The target was the mRNA interferase HigB from Deinococcus, possibly a single domain of it. Its binding site was a largely helical surface bordered by the N-terminal strand, and the binder was a nanobody, numbered sequentially along its chain.

Target sequence: MNVIAFKTLQAFAAECPDAEASLAAWYKHVRAAEYRSFADVKADFGSADWVEGFIVFNIGGNKYRLIVSPNFTYKTFFVKHILTHRQYDNWEP

Starting nanobody: EVKLVESGGGLVQPGGSLRLSCAASGFTISNYVMGWYRQTPGKQRDLVADIITALITYYGDSVKGRFTISRDNTKNTVYLQMNSLKPEDTAVYYCAAQDWDSPEPSYWGQGTQVTVSS

Backbone model:
Amino acid sequence: MNVIAFKTLQAFAAECPDAEASLAAWYKHVRAAEYRSFADVKADFGSADWVEGFIVFNIGGNKYRLIVSPNFTYKTFFVKHILTHRQYDNWEP
Amino acid sequence: EVKLVESGGGLVQPGGSLRLSCAASGFTISNYVMGWYRQTPGKQRDLVADIITALITYYGDSVKGRFTISRDNTKNTVYLQMNSLKPEDTAVYYCAAQDWDSPEPSYWGQGTQVTVSS
């Protein structure tokens, strides 16, 4: 999958160094993959959720939520947010 | 005005090493996803590696463990260290810059030939 909003990933990794290794593992896996639907994503990321047109990934165990807008036709993930679990509890789609 | 200039290509024996350099001008590489692509005649350009941070990197399966992408922001330059080179690595290597909001690279270099001859 192509991944857009790299500035968001870069900025968050600089702010939260403990997340960087988890983001690197996520990026490596997603960049190599070709997903056709959320079902394909769920097969790779068992803890991923579909929320009102977004995919929510768990990063760093339960510490962070990576929110992505997928376009499966263009094989692209748009990174929208990287939130703590508390920030995610207040997130409105 | 925006330029990417590759260098360091050449002829090398199998098992050898090369270091490719990509000097950027007209923009700051730290604001882009920098990448290396390669192309053989009759095929599309294949992603070899890209870099977002020192840790957030990607390598194609055929080069993983042999190639290392890095960048030097003070020189505005991206590198590809290529070790344990194989004949299958023979290609034209292109540096590319991808804007954060673009689905594909916005800028390409001219390419540098790497030939691994047995």
């Amino acid at each position: 999958m192509n991944v857009i909003a790299f500035k968001t990933l870069q900025a968050f990794a600089a702010e939260c160094p403990d997340a960087e290794a988890s983001l690197a593992a996520w990026y490596k896996h997603v960049r190599a993959a070709e997903y056709r639907s959320f079902a394909d994503v769920k097969a790779d990321f068992g803890s991923a959720d579909w929320v009102e047109g977004f995919i929510v990934f768990n990063i760093g165990g339960n510490k962070y939520r990576l929110i992505v807008s997928p376009n499966f036709t263009y094989k692209t993930f748009f990174v929208k947010h990287i939130l703590t679990h508390r920030q995610y509890d207040n997130w409105e789609p | 005005e925006v330029k990417l200039v590759e260098s360091g290509g050449g002829l090398v024996q199998p098992g050898g090493s090369l270091r490719l350099s990509c000097a950027a001008s007209g923009f700051t590489i730290s604001n882009y996803v920098m990448g290396w692509y390669r192309q053989t005649p009759g095929k599309q350009r294949d992603l070899v590696a890209d870099i977002i941070t020192a840790l957030i990197t990607y390598y194609g399966d055929s080069v993983k463990g042999r190639f290392t992408i890095s960048r030097d922001n003070t020189k505005n330059t991206v590198y590809l260290q290529m070790n344990s080179l194989k004949p299958e690595d023979t290609a034209v290597y292109y540096c590319a810059a991808q804007d954060w909001d673009s689905p594909e690279p916005s800028y390409w270099g001219q390419g540098t030939q790497v030939t691994v001859s047995s």

The binder's CDR2 lay against target Gln10, Glu20, Tyr27 and Arg31, while CDR3 followed the target from Asn2 to Lys7. Each variant was built on the best design so far, the incumbent. However plausible, all structures and binding outcomes here were computed, not measured.

The first variant was L55G/D101E. Binder Leu55 in CDR2 had rested against target Glu20, and Asp101 in CDR3 had grazed target Ile4. The predicted interaction with the target suffered. No reliable pose emerged; glycine may have cost packing and loosened the loop, but the changes were not separated.

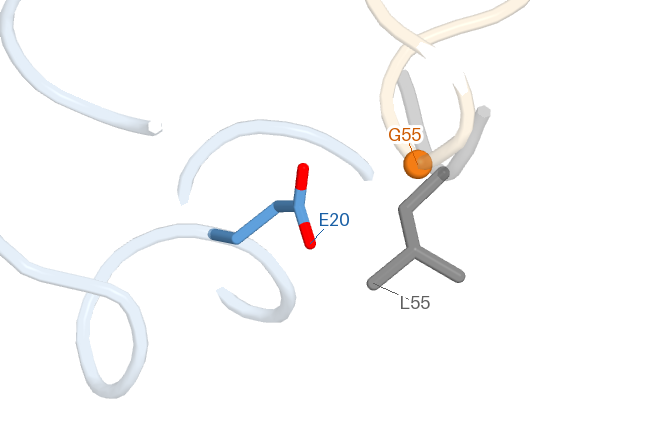
L55G beside target Glu20, with the old side chain in gray, the new in orange and target residues in blue. Throughout, dashed lines are the polar contacts of just the one model drawn; the description keeps to bonds found in a majority of the models.

S30N/V33L/I52E altered binder Ser30, whose backbone hydrogen-bonded to target Gln10; Val33, which touched target Phe6; and Ile52, which nestled among target Phe6, Gln10 and Tyr27. The computed verdict was that binding worsened. The variant could not be placed with confidence. A carboxylate among aromatic rings, costly to strip of water, was a plausible cause.

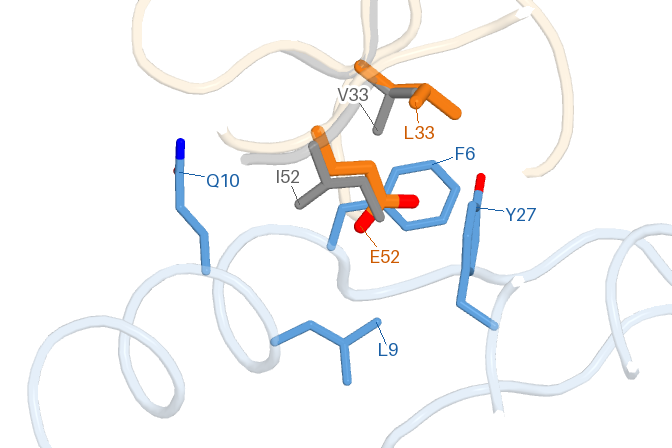
I52E and V33L laid onto the incumbent's pose, near target Phe6, Gln10 and Tyr27.

S30K/Y58D replaced the same serine along with binder Tyr58, which lay against target Tyr27, Arg31 and Ala32. For this variant, modelled binding deteriorated. Its position was uncertain, though a short aspartate seemed unlikely to cover the surface the ring had.

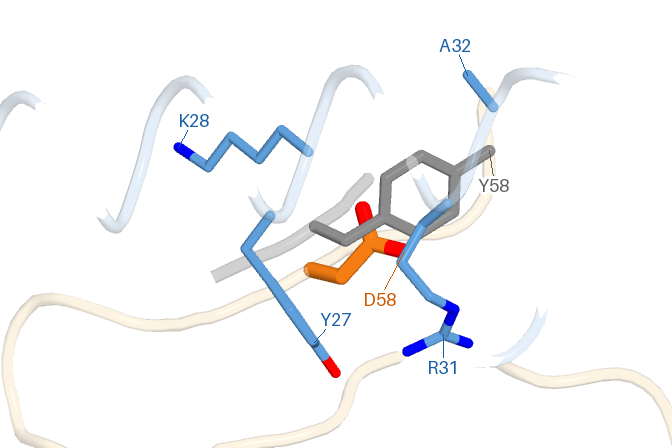
Y58D with target Tyr27, Lys28, Arg31 and Ala32.

I52Y enlarged the binder side chain seated among target Phe6, Gln10 and Tyr27. With it in place, the binder was predicted to underperform the incumbent. No dependable pose resulted, and the space was probably too tight for tyrosine.

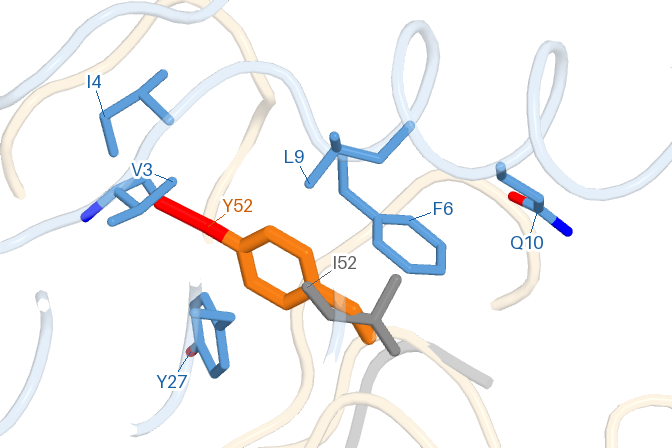
I52Y amid target Phe6, Leu9, Gln10 and Tyr27.

V33L/Q98R changed binder Val33, against target Phe6, and Gln98 in CDR3, which only skimmed target Asn2, Phe6 and Arg31. This was predicted to be a far better binder, and it became the incumbent. Leu33 still met target Phe6, while Arg98 hydrogen-bonded to target Asn2 and the backbone of Val3. Arginine's reach and hydrogen-bond donors apparently suited the strand despite the like charge of target Arg31 nearby, though leucine may also have contributed.

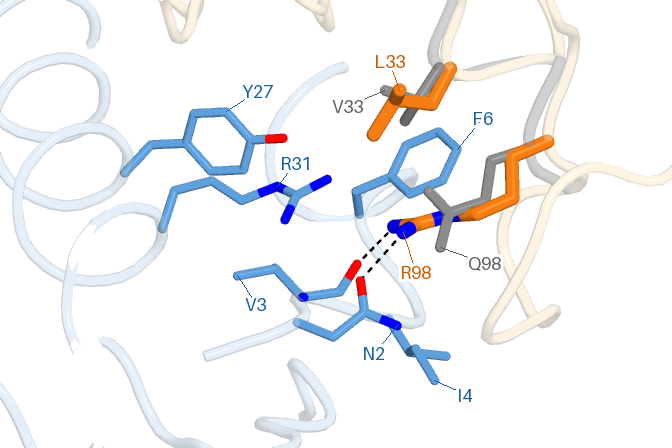
Q98R and V33L with target Asn2, Val3, Phe6 and Arg31.

L55V/W100L shrank binder Leu55, beside target Glu20, and Trp100, which covered target Ala5, Phe6 and Lys7 and shared a backbone hydrogen bond with Ala5. The modelled interaction suffered. Val55 still reached target Glu20. Leu100 kept the backbone bond but stopped packing against target Ala5, and binder Pro103 came off target Ile4, suggesting a looser CDR3 fit.

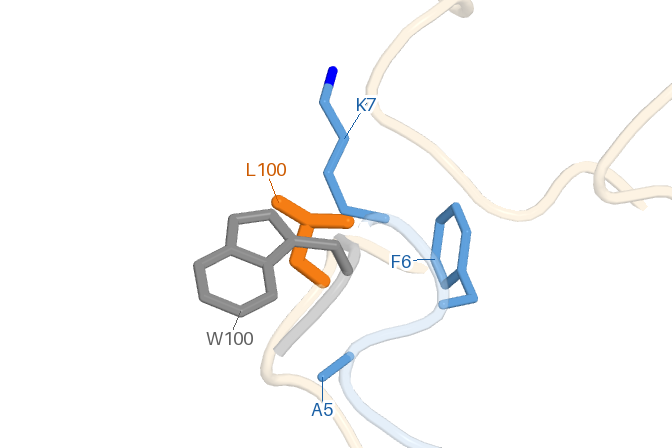
W100L beside target Ala5, Phe6 and Lys7.

L33I/T53D changed binder Leu33, on target Phe6, and Thr53, which touched target Gln10 and hydrogen-bonded to Glu20. The computed verdict was that binding worsened greatly. The complex had no trustworthy arrangement. Aspartate would put a negative charge where a hydroxyl had met a carboxylate, making repulsion likely, although isoleucine's branching could also have interfered.

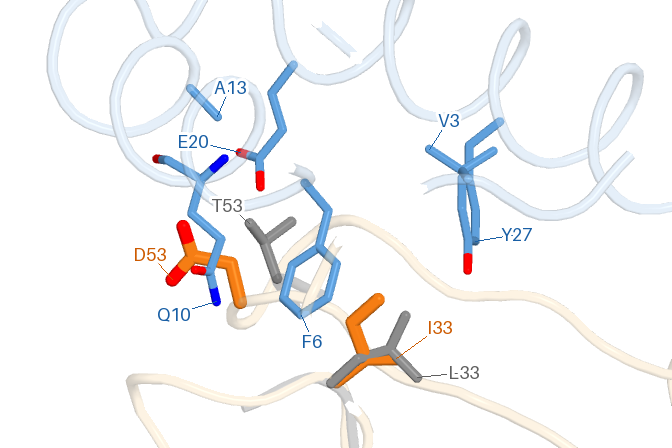
T53D and L33I laid onto the incumbent's pose, near target Phe6, Gln10 and Glu20.

W100Q replaced the binder's indole over target Ala5, Phe6 and Lys7 with an amide. For this variant, predicted binding improved, and the change was carried forward. Gln100 retained the packing and the backbone pairing, and added a hydrogen bond to the backbone of target Lys7. A slender side chain with a polar tip seemed to suit this accessible main chain better than bulk did.

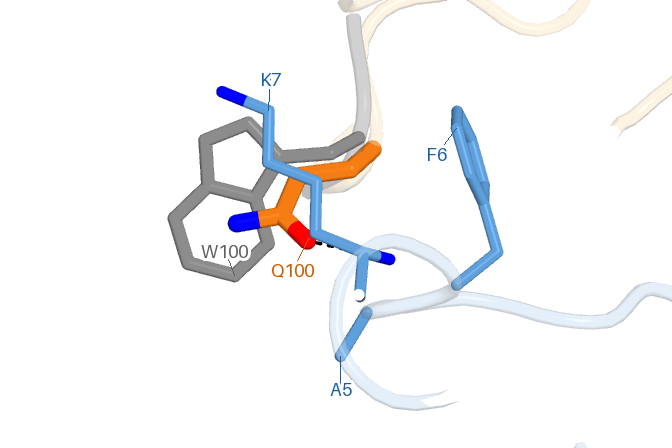
W100Q beside target Ala5, Phe6 and Lys7.

Y58D/R98Q/Q100F changed binder Tyr58, on target Tyr27, Arg31 and Ala32; Arg98, bonded to target Asn2 and Val3; and Gln100, bonded to target Ala5 and Lys7. With these in place, the binder was expected to underperform the incumbent by a wide margin. Asp58 formed a salt bridge with target Arg31 but left Ala32. Gln98 merely brushed target Phe6, Phe100 reached target Gln10 but lost the Lys7 bond, and Pro103 slipped off target Ile4. The new salt bridge apparently could not repay those losses.

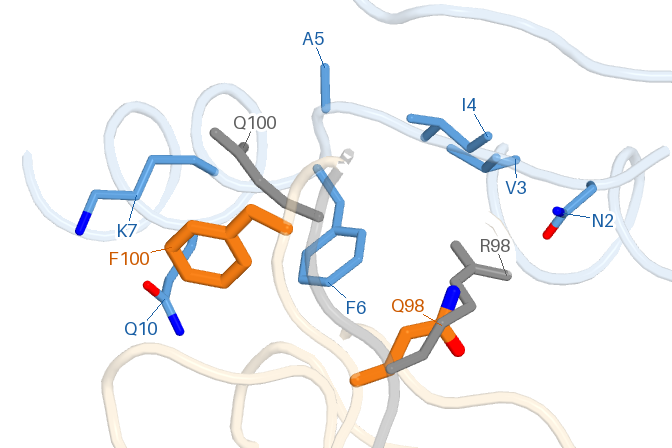
Q100F and R98Q with target Asn2 through Lys7 and Gln10.

D50W/T53E/L55R fell within CDR2. Binder Asp50 had hydrogen-bonded to target Tyr27 and formed a salt bridge with Arg31, while binder Thr53 and Leu55 both met target Glu20. This was predicted to be a far poorer binder than the incumbent. No convincing pose was found. Tryptophan could not keep the salt bridge, and Glu53 may have repelled target Glu20.

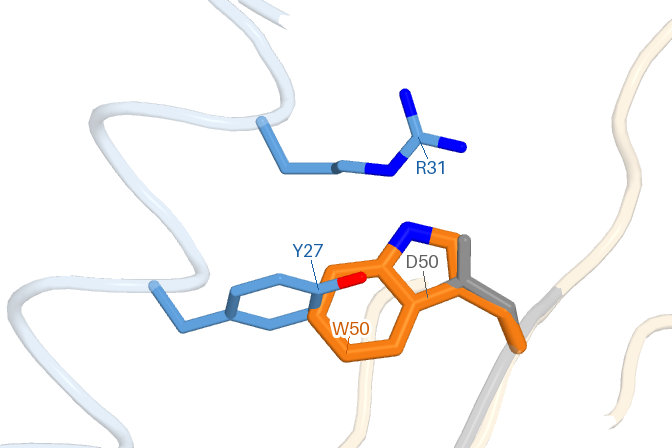
D50W laid onto the incumbent's pose, beside target Tyr27 and Arg31.

I29F/N31A/D99E involved binder Ile29, which had no lasting target contact; Asn31, which leaned on target Lys7; and Asp99, which grazed target Phe6. The modelled interaction benefited, and this variant became the incumbent. Phe29 still lacked a steady contact, Ala31 lightly touched target Phe6 and Gln10, and Glu99 remained marginal. These contacts did not explain the gain; an effect on loop shape was possible.

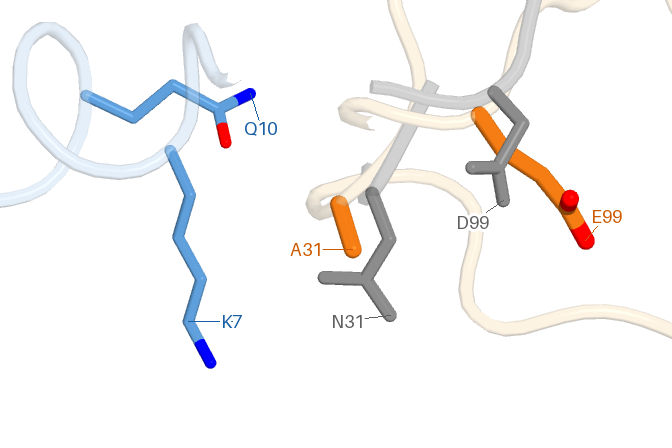
N31A and D99E with target Lys7 and Gln10.

Q100I/D101I/S102F made a stretch of CDR3 hydrophobic. Binder Gln100 by then hydrogen-bonded to the target backbone at Ala5, Phe6 and Lys7, whereas Asp101 and Ser102 scarcely met the target around Ile4. The computed verdict was that binding worsened sharply. The variant had no reliable placement, perhaps because isoleucine could not supply glutamine's side-chain bonds or because the loop changed shape.

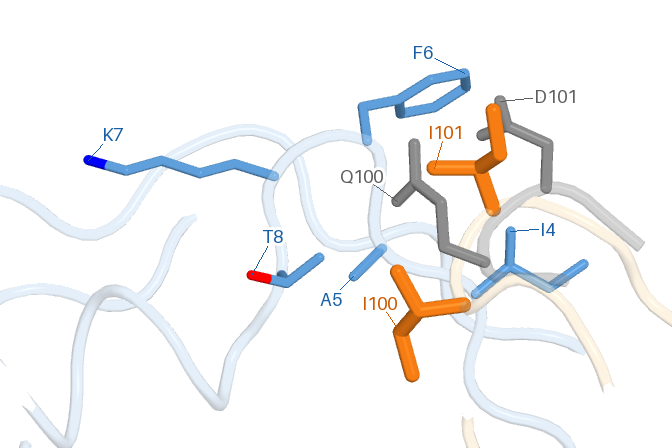
Q100I and D101I along target Ile4 through Thr8.

L55W replaced binder Leu55, which touched target Glu20 and made a backbone hydrogen bond to target Lys28. For this variant, predicted binding deteriorated. Trp55 packed against and hydrogen-bonded to target Glu20, and binder Gln100 and Pro103 gained contacts with target Gln10 and Asn2, respectively. However, the Lys28 bond disappeared, as did the bonds from binder Thr53 to target Glu20 and from Arg98 to target Asn2, and Ile56 left target Ala24. The large ring probably shifted the binder's seating.

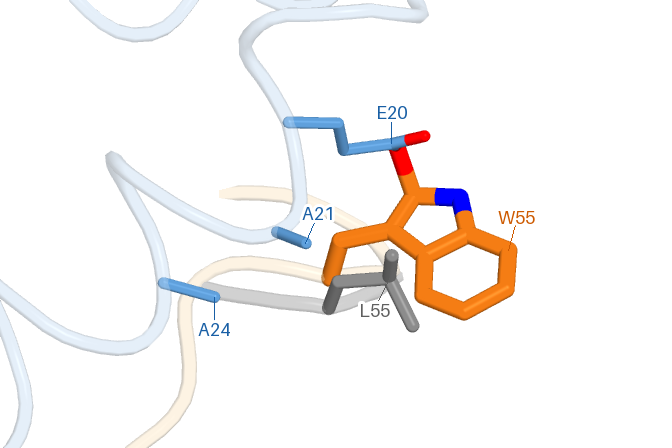
L55W with target Glu20, Ala21 and Ala24.

Y32N/Q100I/P103Y changed binder Tyr32, marginally touching target Phe6 and Gln10; Gln100, bonded to the target backbone; and Pro103, resting on target Ile4. With these in place, the binder was predicted to fall far short of the incumbent. Asn32 stayed peripheral, and Tyr103 added packing against target Thr76 and Phe78. Ile100 kept its packing and Ala5 pairing but lost the bonds to target Phe6 and Lys7. That loss, or the loss of proline's rigidity, may have outweighed the added surface.

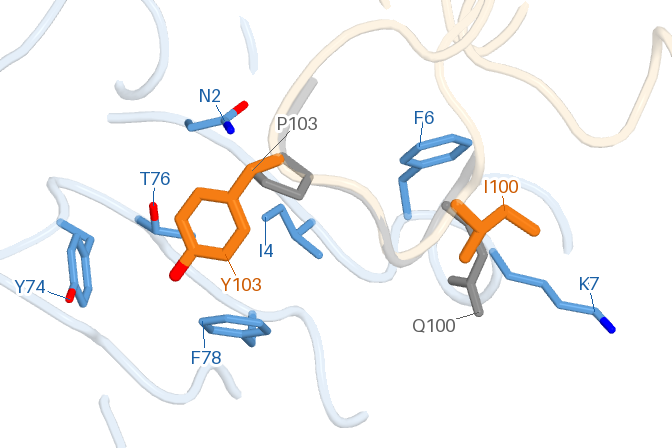
Q100I and P103Y with target Ile4, Phe6, Lys7, Thr76 and Phe78.

R98F exchanged the binder arginine that bonded to target Asn2 and the Val3 backbone. This was expected to be a much poorer binder than the incumbent. Phe98 only grazed target Phe6, and binder Ile56 lost contact with target Leu23. As a lone change, it supported the inference that arginine's polar reach anchored CDR3.

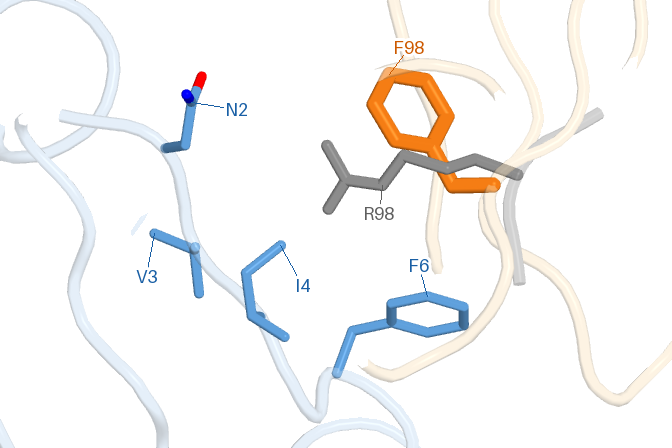
R98F with target Asn2, Val3, Ile4 and Phe6.

A31V enlarged binder Ala31, at the fringe of target Phe6 and Gln10. The predicted interaction was essentially unaffected, and the incumbent stayed. Val31 was equally peripheral, suggesting room for either small side chain, although binder Gln100 lost its bond to the target Phe6 backbone.

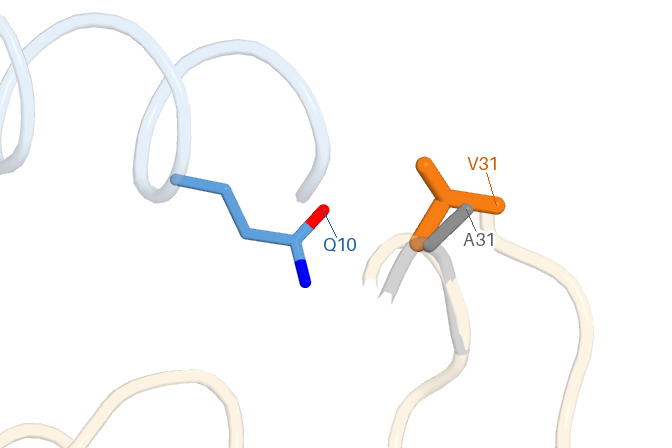
A31V beside target Gln10.

The best design overall carried I29F/N31A/V33L/Q98R/D99E/W100Q. Its interface was modelled with confidence, and it was predicted to bind far better than the start.

Final nanobody: EVKLVESGGGLVQPGGSLRLSCAASGFTFSAYLMGWYRQTPGKQRDLVADIITALITYYGDSVKGRFTISRDNTKNTVYLQMNSLKPEDTAVYYCAAREQDSPEPSYWGQGTQVTVSS

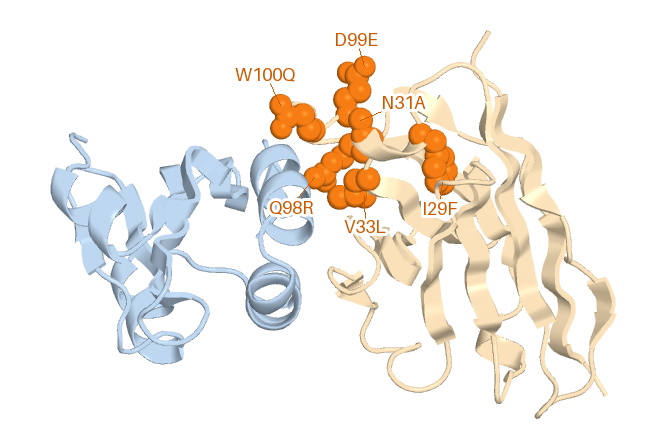
The final complex, with the target pale blue, the binder pale orange and side chains that differ from the start as orange spheres.

The predictions favored a binder that offered hydrogen bonds to the target's N-terminal segment and close packing to its helices. In CDR3, that meant long polar side chains: Arg98 for target Asn2 and Val3, and Gln100 for the target backbone from Ala5 to Lys7, with Pro103 resting on target Ile4. Medium aliphatic residues suited binder positions 33, 52 and 55, and aromatic Tyr58 covered target Tyr27 and Arg31. Binder Asp50 supplied the charge partner for target Arg31, and Thr53 a hydroxyl for target Glu20, although positions 33, 50, 53, 58 and 103 were changed only in combination. The predictions disfavored large rings at binder positions 52 and 55, phenylalanine at 98, and variants carrying acids at 52, 53 or 58 or hydrophobic replacements for Gln100.